# Reading a nanobody interface on an aldolase, one mutation at a time

A tyrosine near the end of a helix gives this site its character: it offers a broad aromatic face and groups that can hydrogen-bond, and much of the binder gathers around it. It belongs to the target, an aldolase from Alphaproteobacteria (the chain shown may be one domain). The binder is a nanobody. Every structure and ranking here is computed, not measured: each verdict on binding is a prediction resting on a score of a modelled interface.

Target: MPNKKLSTTHEVNHALMTELEFKAVARRNKLLGYWLGDMMGLDEAAAEDYAIQVVYSDLEEPGDEDVIRKVMADIGENNLDVSEENIRQELDHLIRVARGQIEDESQ

Starting binder: EVQLVESGGGLVQAGGSLRLSCAASGSTSNIAIMGWYRQAPGKQRVVVASILNDGSTKYSNSVKGRFTISRDNAKNTVYLQMNSLKPEDTAVYYCWLLNRDEDFYWGQGTQVTVSS

Co-folded model of the target and the binder:
């Protein structure tokens, strides 16, 4: 629960967008983890654990470099036919999916 | 809902140490990741350290080797041991957590002030 006191409409909107965007990026990374986990043949529990690891990889720095680095290493270790360009395109797709899911959940 | 209560902040001289604590209460069965971020005056929030429920840790480059994060999963409590403190570490430190539904929670923060 956000506990901050907000004093203006602008401050409220900015705080809400930042929180929702952080959640959207985390959700996008979880979705990416499930997408790759399926390609790796992981069962449901292992896929969830993998997806959480993908989320965790991207928490420290702005931008997508850390998550891309992590998943490209995993792709190589699992001999998947997925390029870095494929990952960047999938991230662009999944952020839109994530935002939509979060918007629906907020209703 | 989850509530986070930080403690352990204060004023310390450069080179000193502090230990921050943060206890989570409420709906805590679904916690995946806990951590700390900080916000210095006039700057954006930056993640300091985080810890996954399996004990894996990550640190920002500015604190590696000086700070240690740990957690007690039975108490849903995360700790930040801060050693070799520098004036640049002066900030409000916020505990945060992320659950398995990507819900993000943070506390009200605790002030850490490092004097030279």
């Amino acid at each position: 629960m956000p506990n901050k006191k907000l004093s203006t409409t602008h401050e409220v909107n900015h705080a809400l967008m930042t929180e929702l965007e952080f959640k959207a990026v985390a959700r996008r990374n979880k979705l990416l983890g499930y997408w790759l986990g399926d390609m790796m043949g992981l069962d449901e529990a292992a896929a969830e654990d993998y997806a959480i690891q993908v989320v965790y990889s991207d928490l420290e720095e702005p931008g997508d470099e850390d998550v891309i680095r992590k998943v490209m290493a995993d792709i190589g270790e699992n001999n998947l036919d997925v390029s870095e360009e494929n990952i960047r395109q999938e991230l662009d797709h999944l952020i839109r999916v994530a935002r939509g899911q979060i918007e629906d959940e907020s209703q | 809902e989850v509530q986070l209560v930080e403690s352990g902040g204060g004023l310390v001289q450069a080179g000193g140490s502090l230990r921050l604590s943060c206890a989570a209460s409420g709906s805590t069965s679904n916690i995946a990741i806990m951590g700390w971020y900080r916000q210095a005056p006039g700057k954006q929030r930056v993640v300091v350290a985080s810890i996954l429920n399996d004990g894996s840790t990550k640190y920002s480059n500015s604190v590696k080797g000086r700070f240690t994060i740990s957690r007690d999963n039975a108490k849903n409590t995360v700790y930040l041991q801060m050693n070799s403190l520098k004036p640049e570490d002066t900030a409000v430190y916020y505990c945060w957590l992320l659950n398995r539904d990507e819900d993000f929670y943070w506390g009200q923060g605790t002030q850490v002030t490092v004097s030279s």

Numbering runs sequentially along each chain, so it may differ from antibody schemes. The tyrosine is target Tyr56. Binder Ser50, Ser56 and Lys58, all in CDR2, hydrogen-bond to it through their backbones, while Ile33 (CDR1) and Leu52 (CDR2) pack against it. CDR3 covers a basic helix: binder Glu102 forms salt bridges with target Arg27 and Lys30, Asp103 pairs with Lys23, and Phe104 meets Phe22. Binder Arg100 reaches target Glu48. Each trial mutates the parent, the best design so far.

## Trial 1: p.Thr57Ile/p.Glu102Ala

Thr57 in CDR2 becomes Ile and Glu102 in CDR3 becomes Ala; the double mutant ranks lower than the parent, which stays. Glu102 holds Arg27 and Lys30 of the target by salt bridges, whereas Ala102 only touches Lys30. Residue 57 grazes Tyr56 either way. Losing a negative charge beside two positive ones probably hurts, though the pair is not separated here.

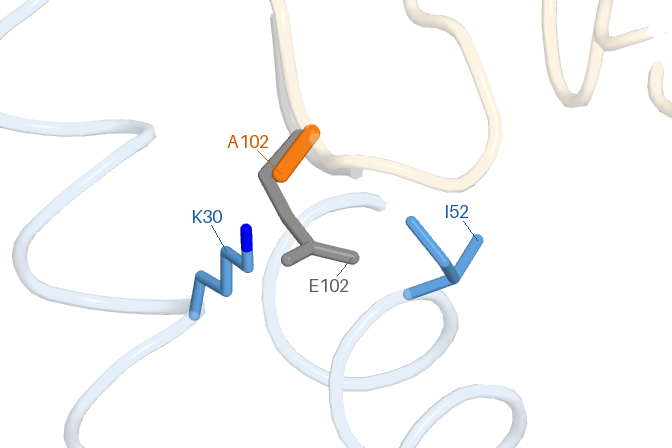
p.Glu102Ala near target Lys30 and Ile52, with the old side chain gray, the new one orange and the target blue. Dashes in these pictures mark polar contacts in a single prediction; the text counts only contacts that most of the models share.

## Trial 2: p.Ile33Pro/p.Thr57Ser

Ile33 in CDR1 becomes Pro and Thr57 becomes Ser. The result ranks far lower, and the parent is kept. Ile33 packs against target Tyr56 and Leu59; in the mutant the model settles on no reliable pose, so there are no new contacts to read. Proline's rigid backbone may disturb the loop, but the share of each mutation is unknown.

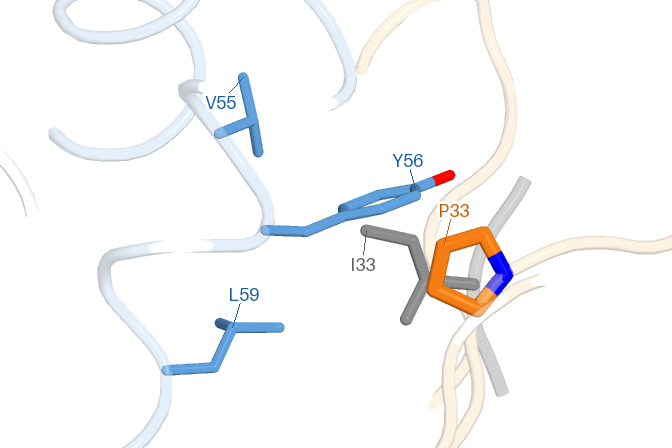
p.Ile33Pro beside target Val55, Tyr56 and Leu59.

## Trial 3: p.Ser50Thr

Ser50, at the start of CDR2, becomes Thr, and the design ranks lower; the parent remains. Ser50 offers target Tyr56 a backbone hydrogen bond. Thr50 replaces it with a side-chain hydrogen bond and packs against the same ring, but the whole pose shifts. Since Thr keeps the hydroxyl, its extra bulk is the likelier problem.

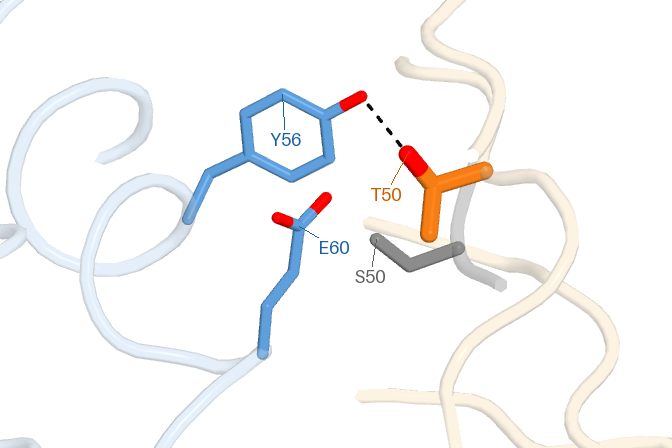
p.Ser50Thr with target Tyr56 and Glu60.

## Trial 4: p.Leu52Gly/p.Thr57Ile

Leu52 in CDR2 becomes Gly, alongside Ile at position 57. This version ranks far lower than the parent, which carries on unchanged. Leu52 lays a greasy side chain against target Tyr56, and Gly has none to offer. That loss may matter, but the predicted pose is unreliable and the two mutations cannot be told apart.

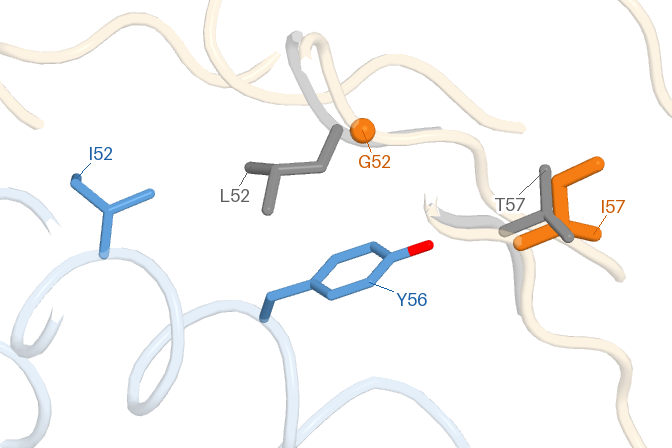
p.Leu52Gly/p.Thr57Ile near target Ile52 and Tyr56.

## Trial 5: p.Ser50Val

Ser50 becomes Val, which ranks lower, so the parent stays. Val50 packs against target Tyr56 and Leu59 but gives up the hydrogen bond to Tyr56. The pose moves, and Asp103 of the binder loses its salt bridge with target Lys23. Val is bulkier than Ser and has no hydroxyl, a poor exchange, it seems, beside a tyrosine.

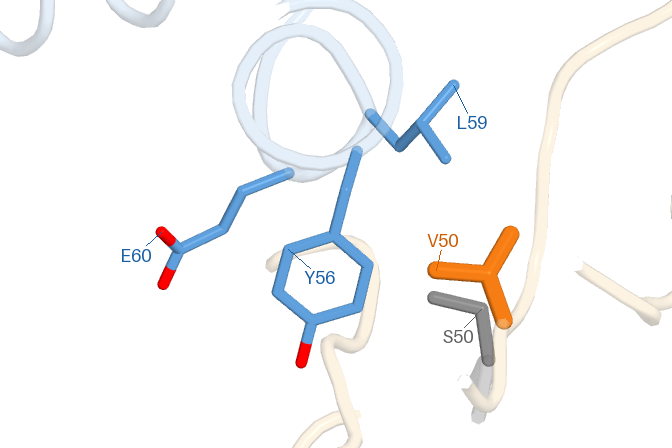
p.Ser50Val with target Tyr56, Leu59 and Glu60.

## Trial 6: p.Asp103Thr

Asp103 in CDR3 becomes Thr, and the mutant ranks lower; nothing is carried forward. Asp103 forms a salt bridge with target Lys23, while Thr103 makes no lasting contact with the target. The simplest inference is charge: a neutral side chain cannot pair with the lysine.

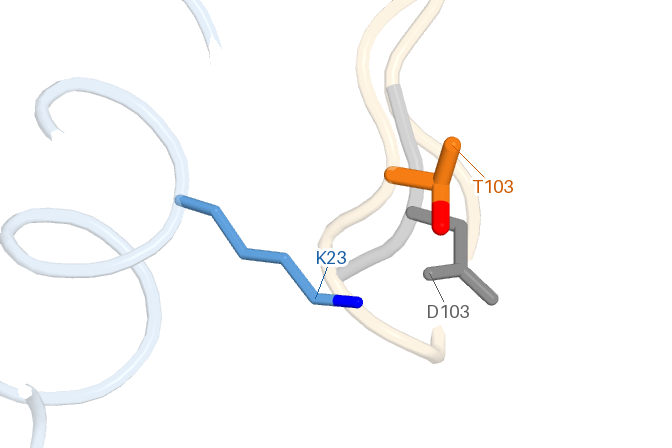
p.Asp103Thr facing target Lys23.

## Trial 7: p.Tyr105Leu

Tyr105, late in CDR3, becomes Leu. It ranks lower, and the parent holds its place. Neither side chain has a steady contact with the target. Around it, binder Leu98 gains target Val55 and Phe104 gains Lys23, while Glu102 loses Ala26. These contacts don't explain the drop.

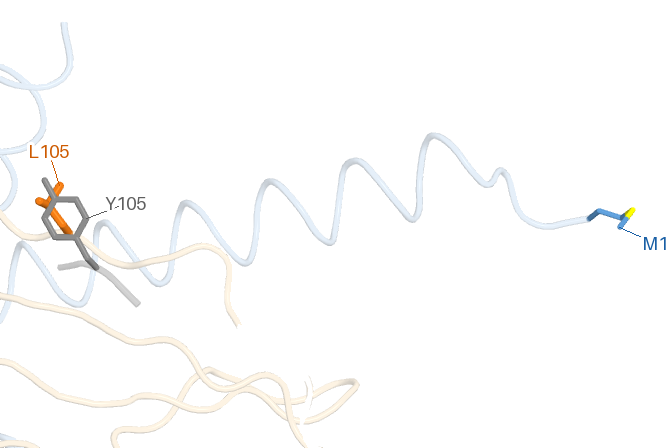
p.Tyr105Leu, with target Met1 the nearest residue drawn.

## Trial 8: p.Tyr59Phe/p.Phe104Trp

Tyr59 in CDR2 becomes Phe and Phe104 in CDR3 becomes Trp; together they rank higher, and both enter the new parent. Tyr59 gives up its backbone hydrogen bond to target Glu60. Trp104 still packs against Phe22, adds Leu59, and hydrogen-bonds through its side chain to the backbone of Phe22. Trp's larger aromatic surface may help, but no variant here separates the two mutations.

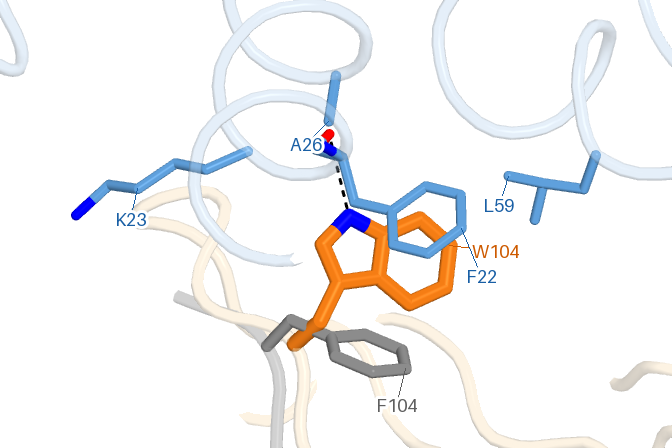
p.Phe104Trp among target Phe22, Lys23, Ala26 and Leu59.

## Trial 9: p.Asp103Ser/p.Trp104Phe

Asp103 becomes Ser while Trp104 returns to Phe. The pair ranks far lower, leaving the parent as it was. Ser103 makes no steady contact, so the salt bridge with target Lys23 is gone. Phe104 touches Phe22 and Lys23 but loses the hydrogen bond and Leu59. The missing charge probably contributes, as in p.Asp103Thr, though the blame cannot be divided.

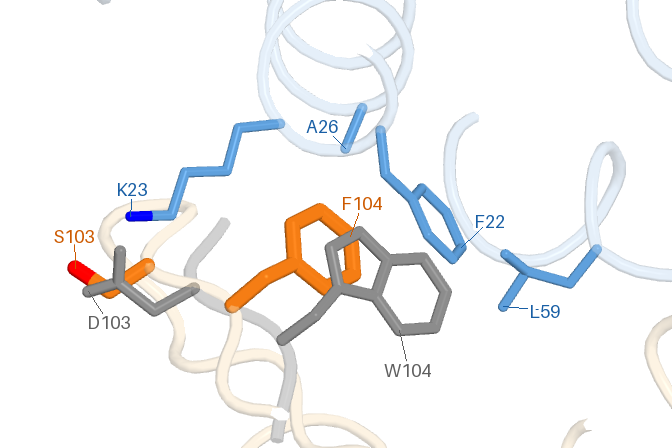
p.Asp103Ser/p.Trp104Phe near target Phe22, Lys23, Ala26 and Leu59.

## Trial 10: p.Ser56Ala/p.Asp103Glu

Ser56 in CDR2 becomes Ala and Asp103 becomes Glu, a combination that ranks far lower; the parent survives. Ala56 keeps its backbone hydrogen bond to target Tyr56, as expected for a contact that doesn't use the side chain. Glu103 keeps the negative charge yet loses the salt bridge with Lys23, and the pose shifts. The longer acid may fit less well here, but the trial doesn't isolate it.

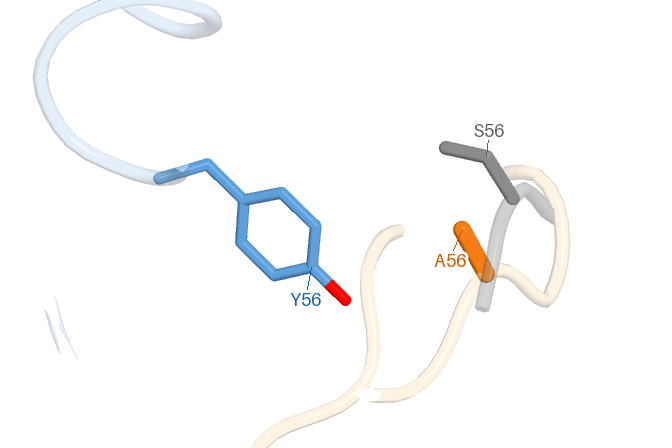
p.Ser56Ala beside target Tyr56.

## Trial 11: p.Ser50Ala

Ser50 becomes Ala, and the design ranks far lower than the parent, which stays. In this parent, Ser50 bonds to target Tyr56 through both backbone and side chain, and packs against it. Ala50 merely grazes Tyr56 and Leu59. Ala is small enough but lacks the hydroxyl, which suggests that size alone is not what this position needs.

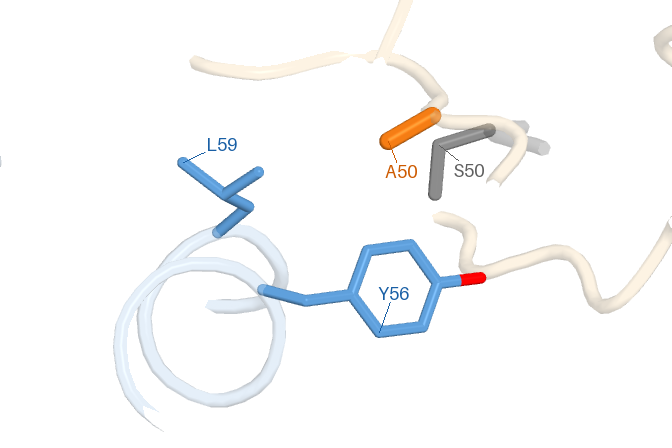
p.Ser50Ala with target Tyr56 and Leu59.

## Trial 12: p.Ser50Leu/p.Ile51Arg

Ser50 becomes Leu and its CDR2 neighbour Ile51 becomes Arg. Together they rank far lower, and neither is kept. Leu50 packs against target Tyr56 and Leu59 but makes none of serine's hydrogen bonds; Arg51 finds no steady partner, where Ile51 only brushed Tyr56. A large nonpolar side chain at 50 is a plausible cause, with Arg51's share unresolved.

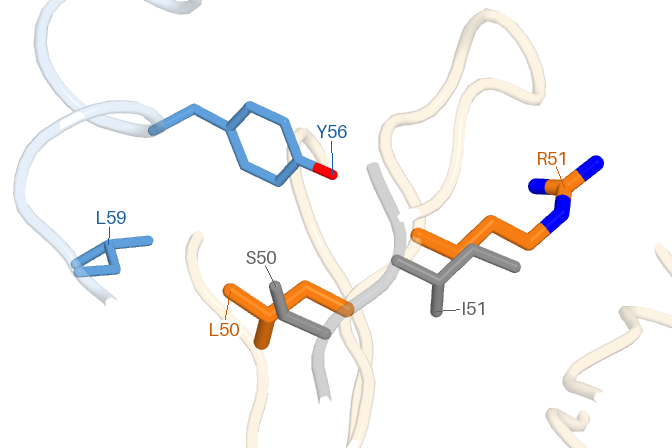
p.Ser50Leu/p.Ile51Arg near target Tyr56 and Leu59.

## Trial 13: p.Glu102Gly

Glu102 becomes Gly, which ranks far lower; the parent is retained. Both salt bridges, to target Arg27 and Lys30, vanish, and Gly102 has only fleeting contact with those residues. The pose shifts too, costing Ser50 its hydrogen bonds to Tyr56. With no second mutation to confuse matters, losing the acidic side chain is the likely root.

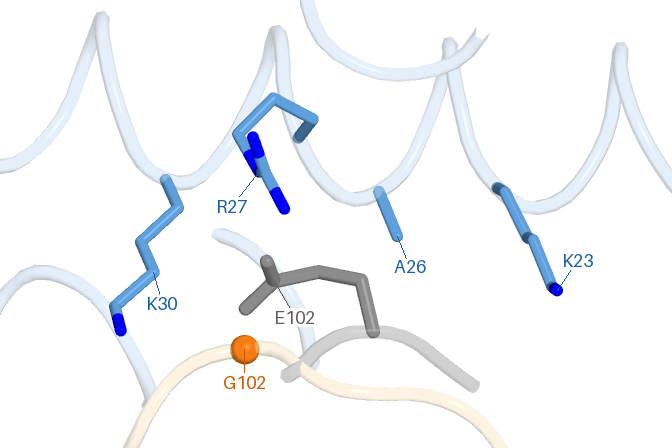
p.Glu102Gly facing target Lys23, Ala26, Arg27 and Lys30.

## Trial 14: p.Asp101Trp

Asp101 in CDR3 becomes Trp and ranks lower, so the parent goes on. Asp101 gives target Arg27 a backbone hydrogen bond; Trp101 loses it and only skims Lys23 and Arg27. A bulky, neutral side chain seems a poor substitute for a small acid near these basic residues.

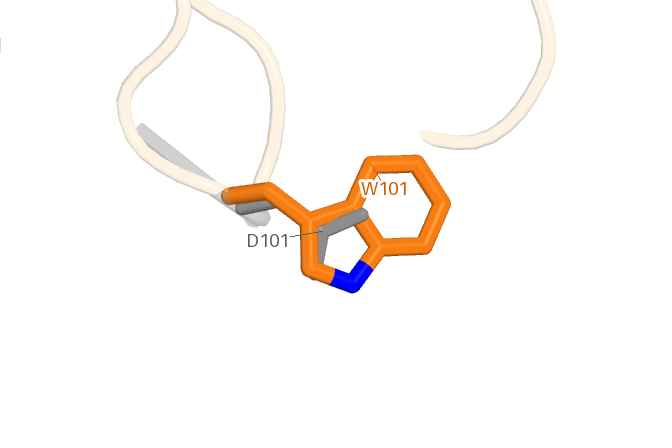
p.Asp101Trp, with no target residue close enough to be drawn.

## Trial 15: p.Trp104Gln

Trp104 becomes Gln. The mutant ranks higher and becomes the new parent, with Phe59 still in place. Gln104 packs against target Phe22 but loses Trp's hydrogen bond to that residue's backbone, and its contact with Leu59. Binder Leu98 now reaches Phe22, while Arg45 and Trp106 let go of it. On balance, the contacts don't account for the gain.

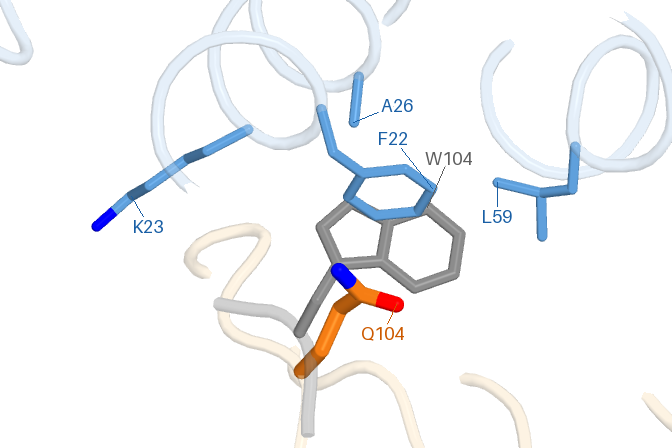
p.Trp104Gln among target Phe22, Lys23, Ala26 and Leu59.

## Trial 16: p.Lys58Tyr

Lys58 in CDR2 becomes Tyr and ranks level with the parent, which is kept. Lys58 hydrogen-bonds to target Tyr56 through backbone and side chain; Tyr58 keeps only the packing. Elsewhere, Ile33 and Leu52 of the binder gain target Ile52. These new nonpolar contacts may offset the lost hydrogen bonds.

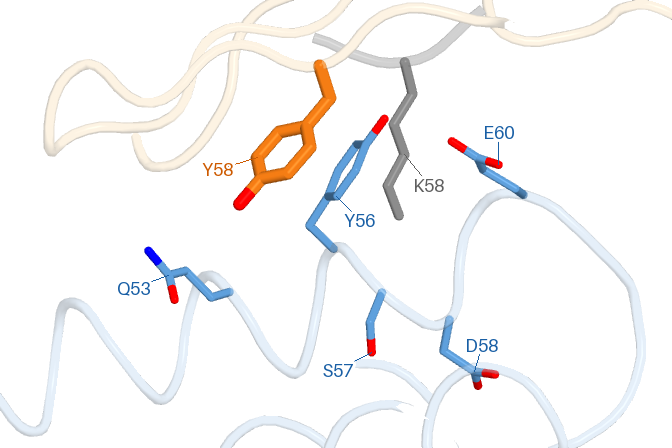
p.Lys58Tyr with target Gln53, Tyr56, Ser57, Asp58 and Glu60.

## Trial 17: p.Glu102Asp/p.Gln104Phe

Glu102 becomes Asp and Gln104 becomes Phe; the double mutant ranks far lower, and the parent stands. Asp102 keeps its salt bridge with target Lys30 but not with Arg27. Phe104 leaves Phe22 for Lys23 and Ala26, and the pose shifts. Asp's shorter side chain may be unable to serve both basic residues, but this pair alone cannot show it.

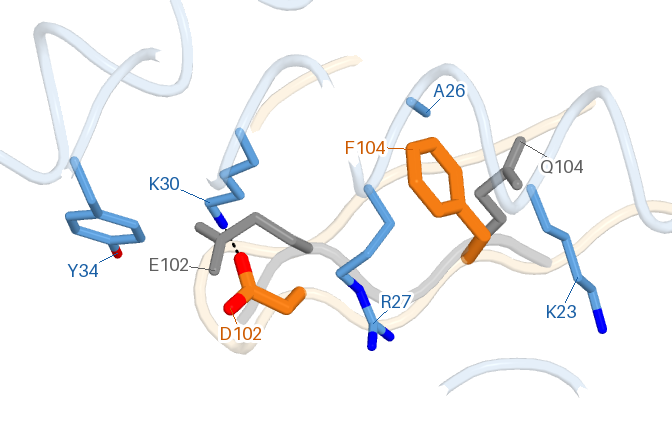
p.Glu102Asp/p.Gln104Phe near target Lys23, Ala26, Arg27, Lys30 and Tyr34.

## Trial 18: p.Glu102Asp

Glu102 becomes Asp by itself, and this ranks far lower; the parent remains. This time the salt bridge to target Arg27 persists and the one to Lys30 is lost. The pose shifts, and Ser50 loses its side-chain hydrogen bond to Tyr56. Charge is unchanged, so the shorter reach of Asp is the likely difference.

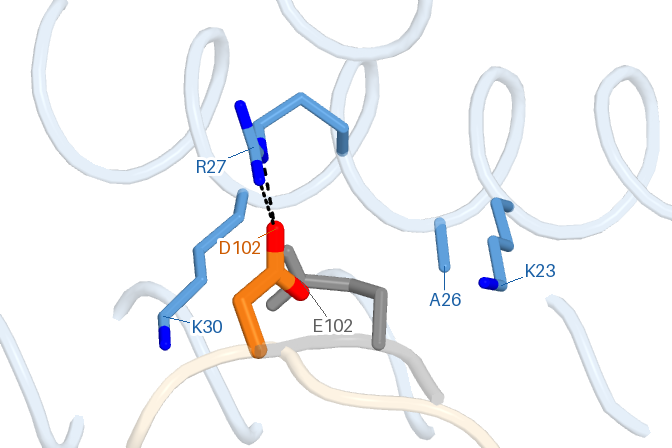
p.Glu102Asp facing target Lys23, Ala26, Arg27 and Lys30.

## The best design

The overall best is the design from p.Trp104Gln. It differs from the start by p.Tyr59Phe/p.Phe104Gln and ranks far higher, with a confidently predicted interface.

Final binder: EVQLVESGGGLVQAGGSLRLSCAASGSTSNIAIMGWYRQAPGKQRVVVASILNDGSTKFSNSVKGRFTISRDNAKNTVYLQMNSLKPEDTAVYYCWLLNRDEDQYWGQGTQVTVSS

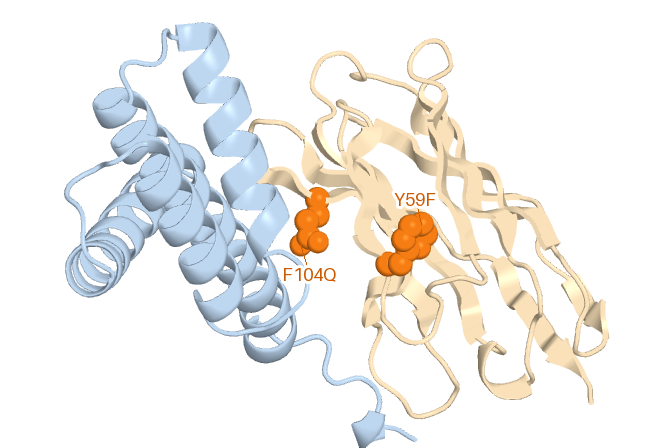
The whole final complex, target pale blue and binder pale orange, with the side chains that differ from the start as orange spheres.

## What this target wants from a binder

The predictions favor acids against the target's basic helix. Position 102 wants Glu: Gly and Asp each rank far lower alone, and Ala ranks lower in a pair. Position 103 favors Asp for Lys23; Thr ranks lower alone, while Ser and Glu fall only in pairs. Asp also outranks Trp at 101.

Around target Tyr56, position 50 calls for a side chain both small and hydroxyl-bearing. Thr, Val and Ala all rank lower than Ser, and Leu does so in a pair. Ile33 and Leu52 look worth keeping as nonpolar partners, though their replacements were tried only in company. Lys58 appears to tolerate Tyr.

Facing target Phe22, Gln at 104 is the best choice tried, for reasons the contacts leave open. Phe59 comes along without a test of its own. Arg100, which pairs with target Glu48, was never mutated, so keeping it is prudent rather than proven. Tyr105 is also best left alone, despite making no steady contact.

What to avoid, on these predictions, is removing or shortening the acid at 102, neutralizing 103, or adding bulk at 50.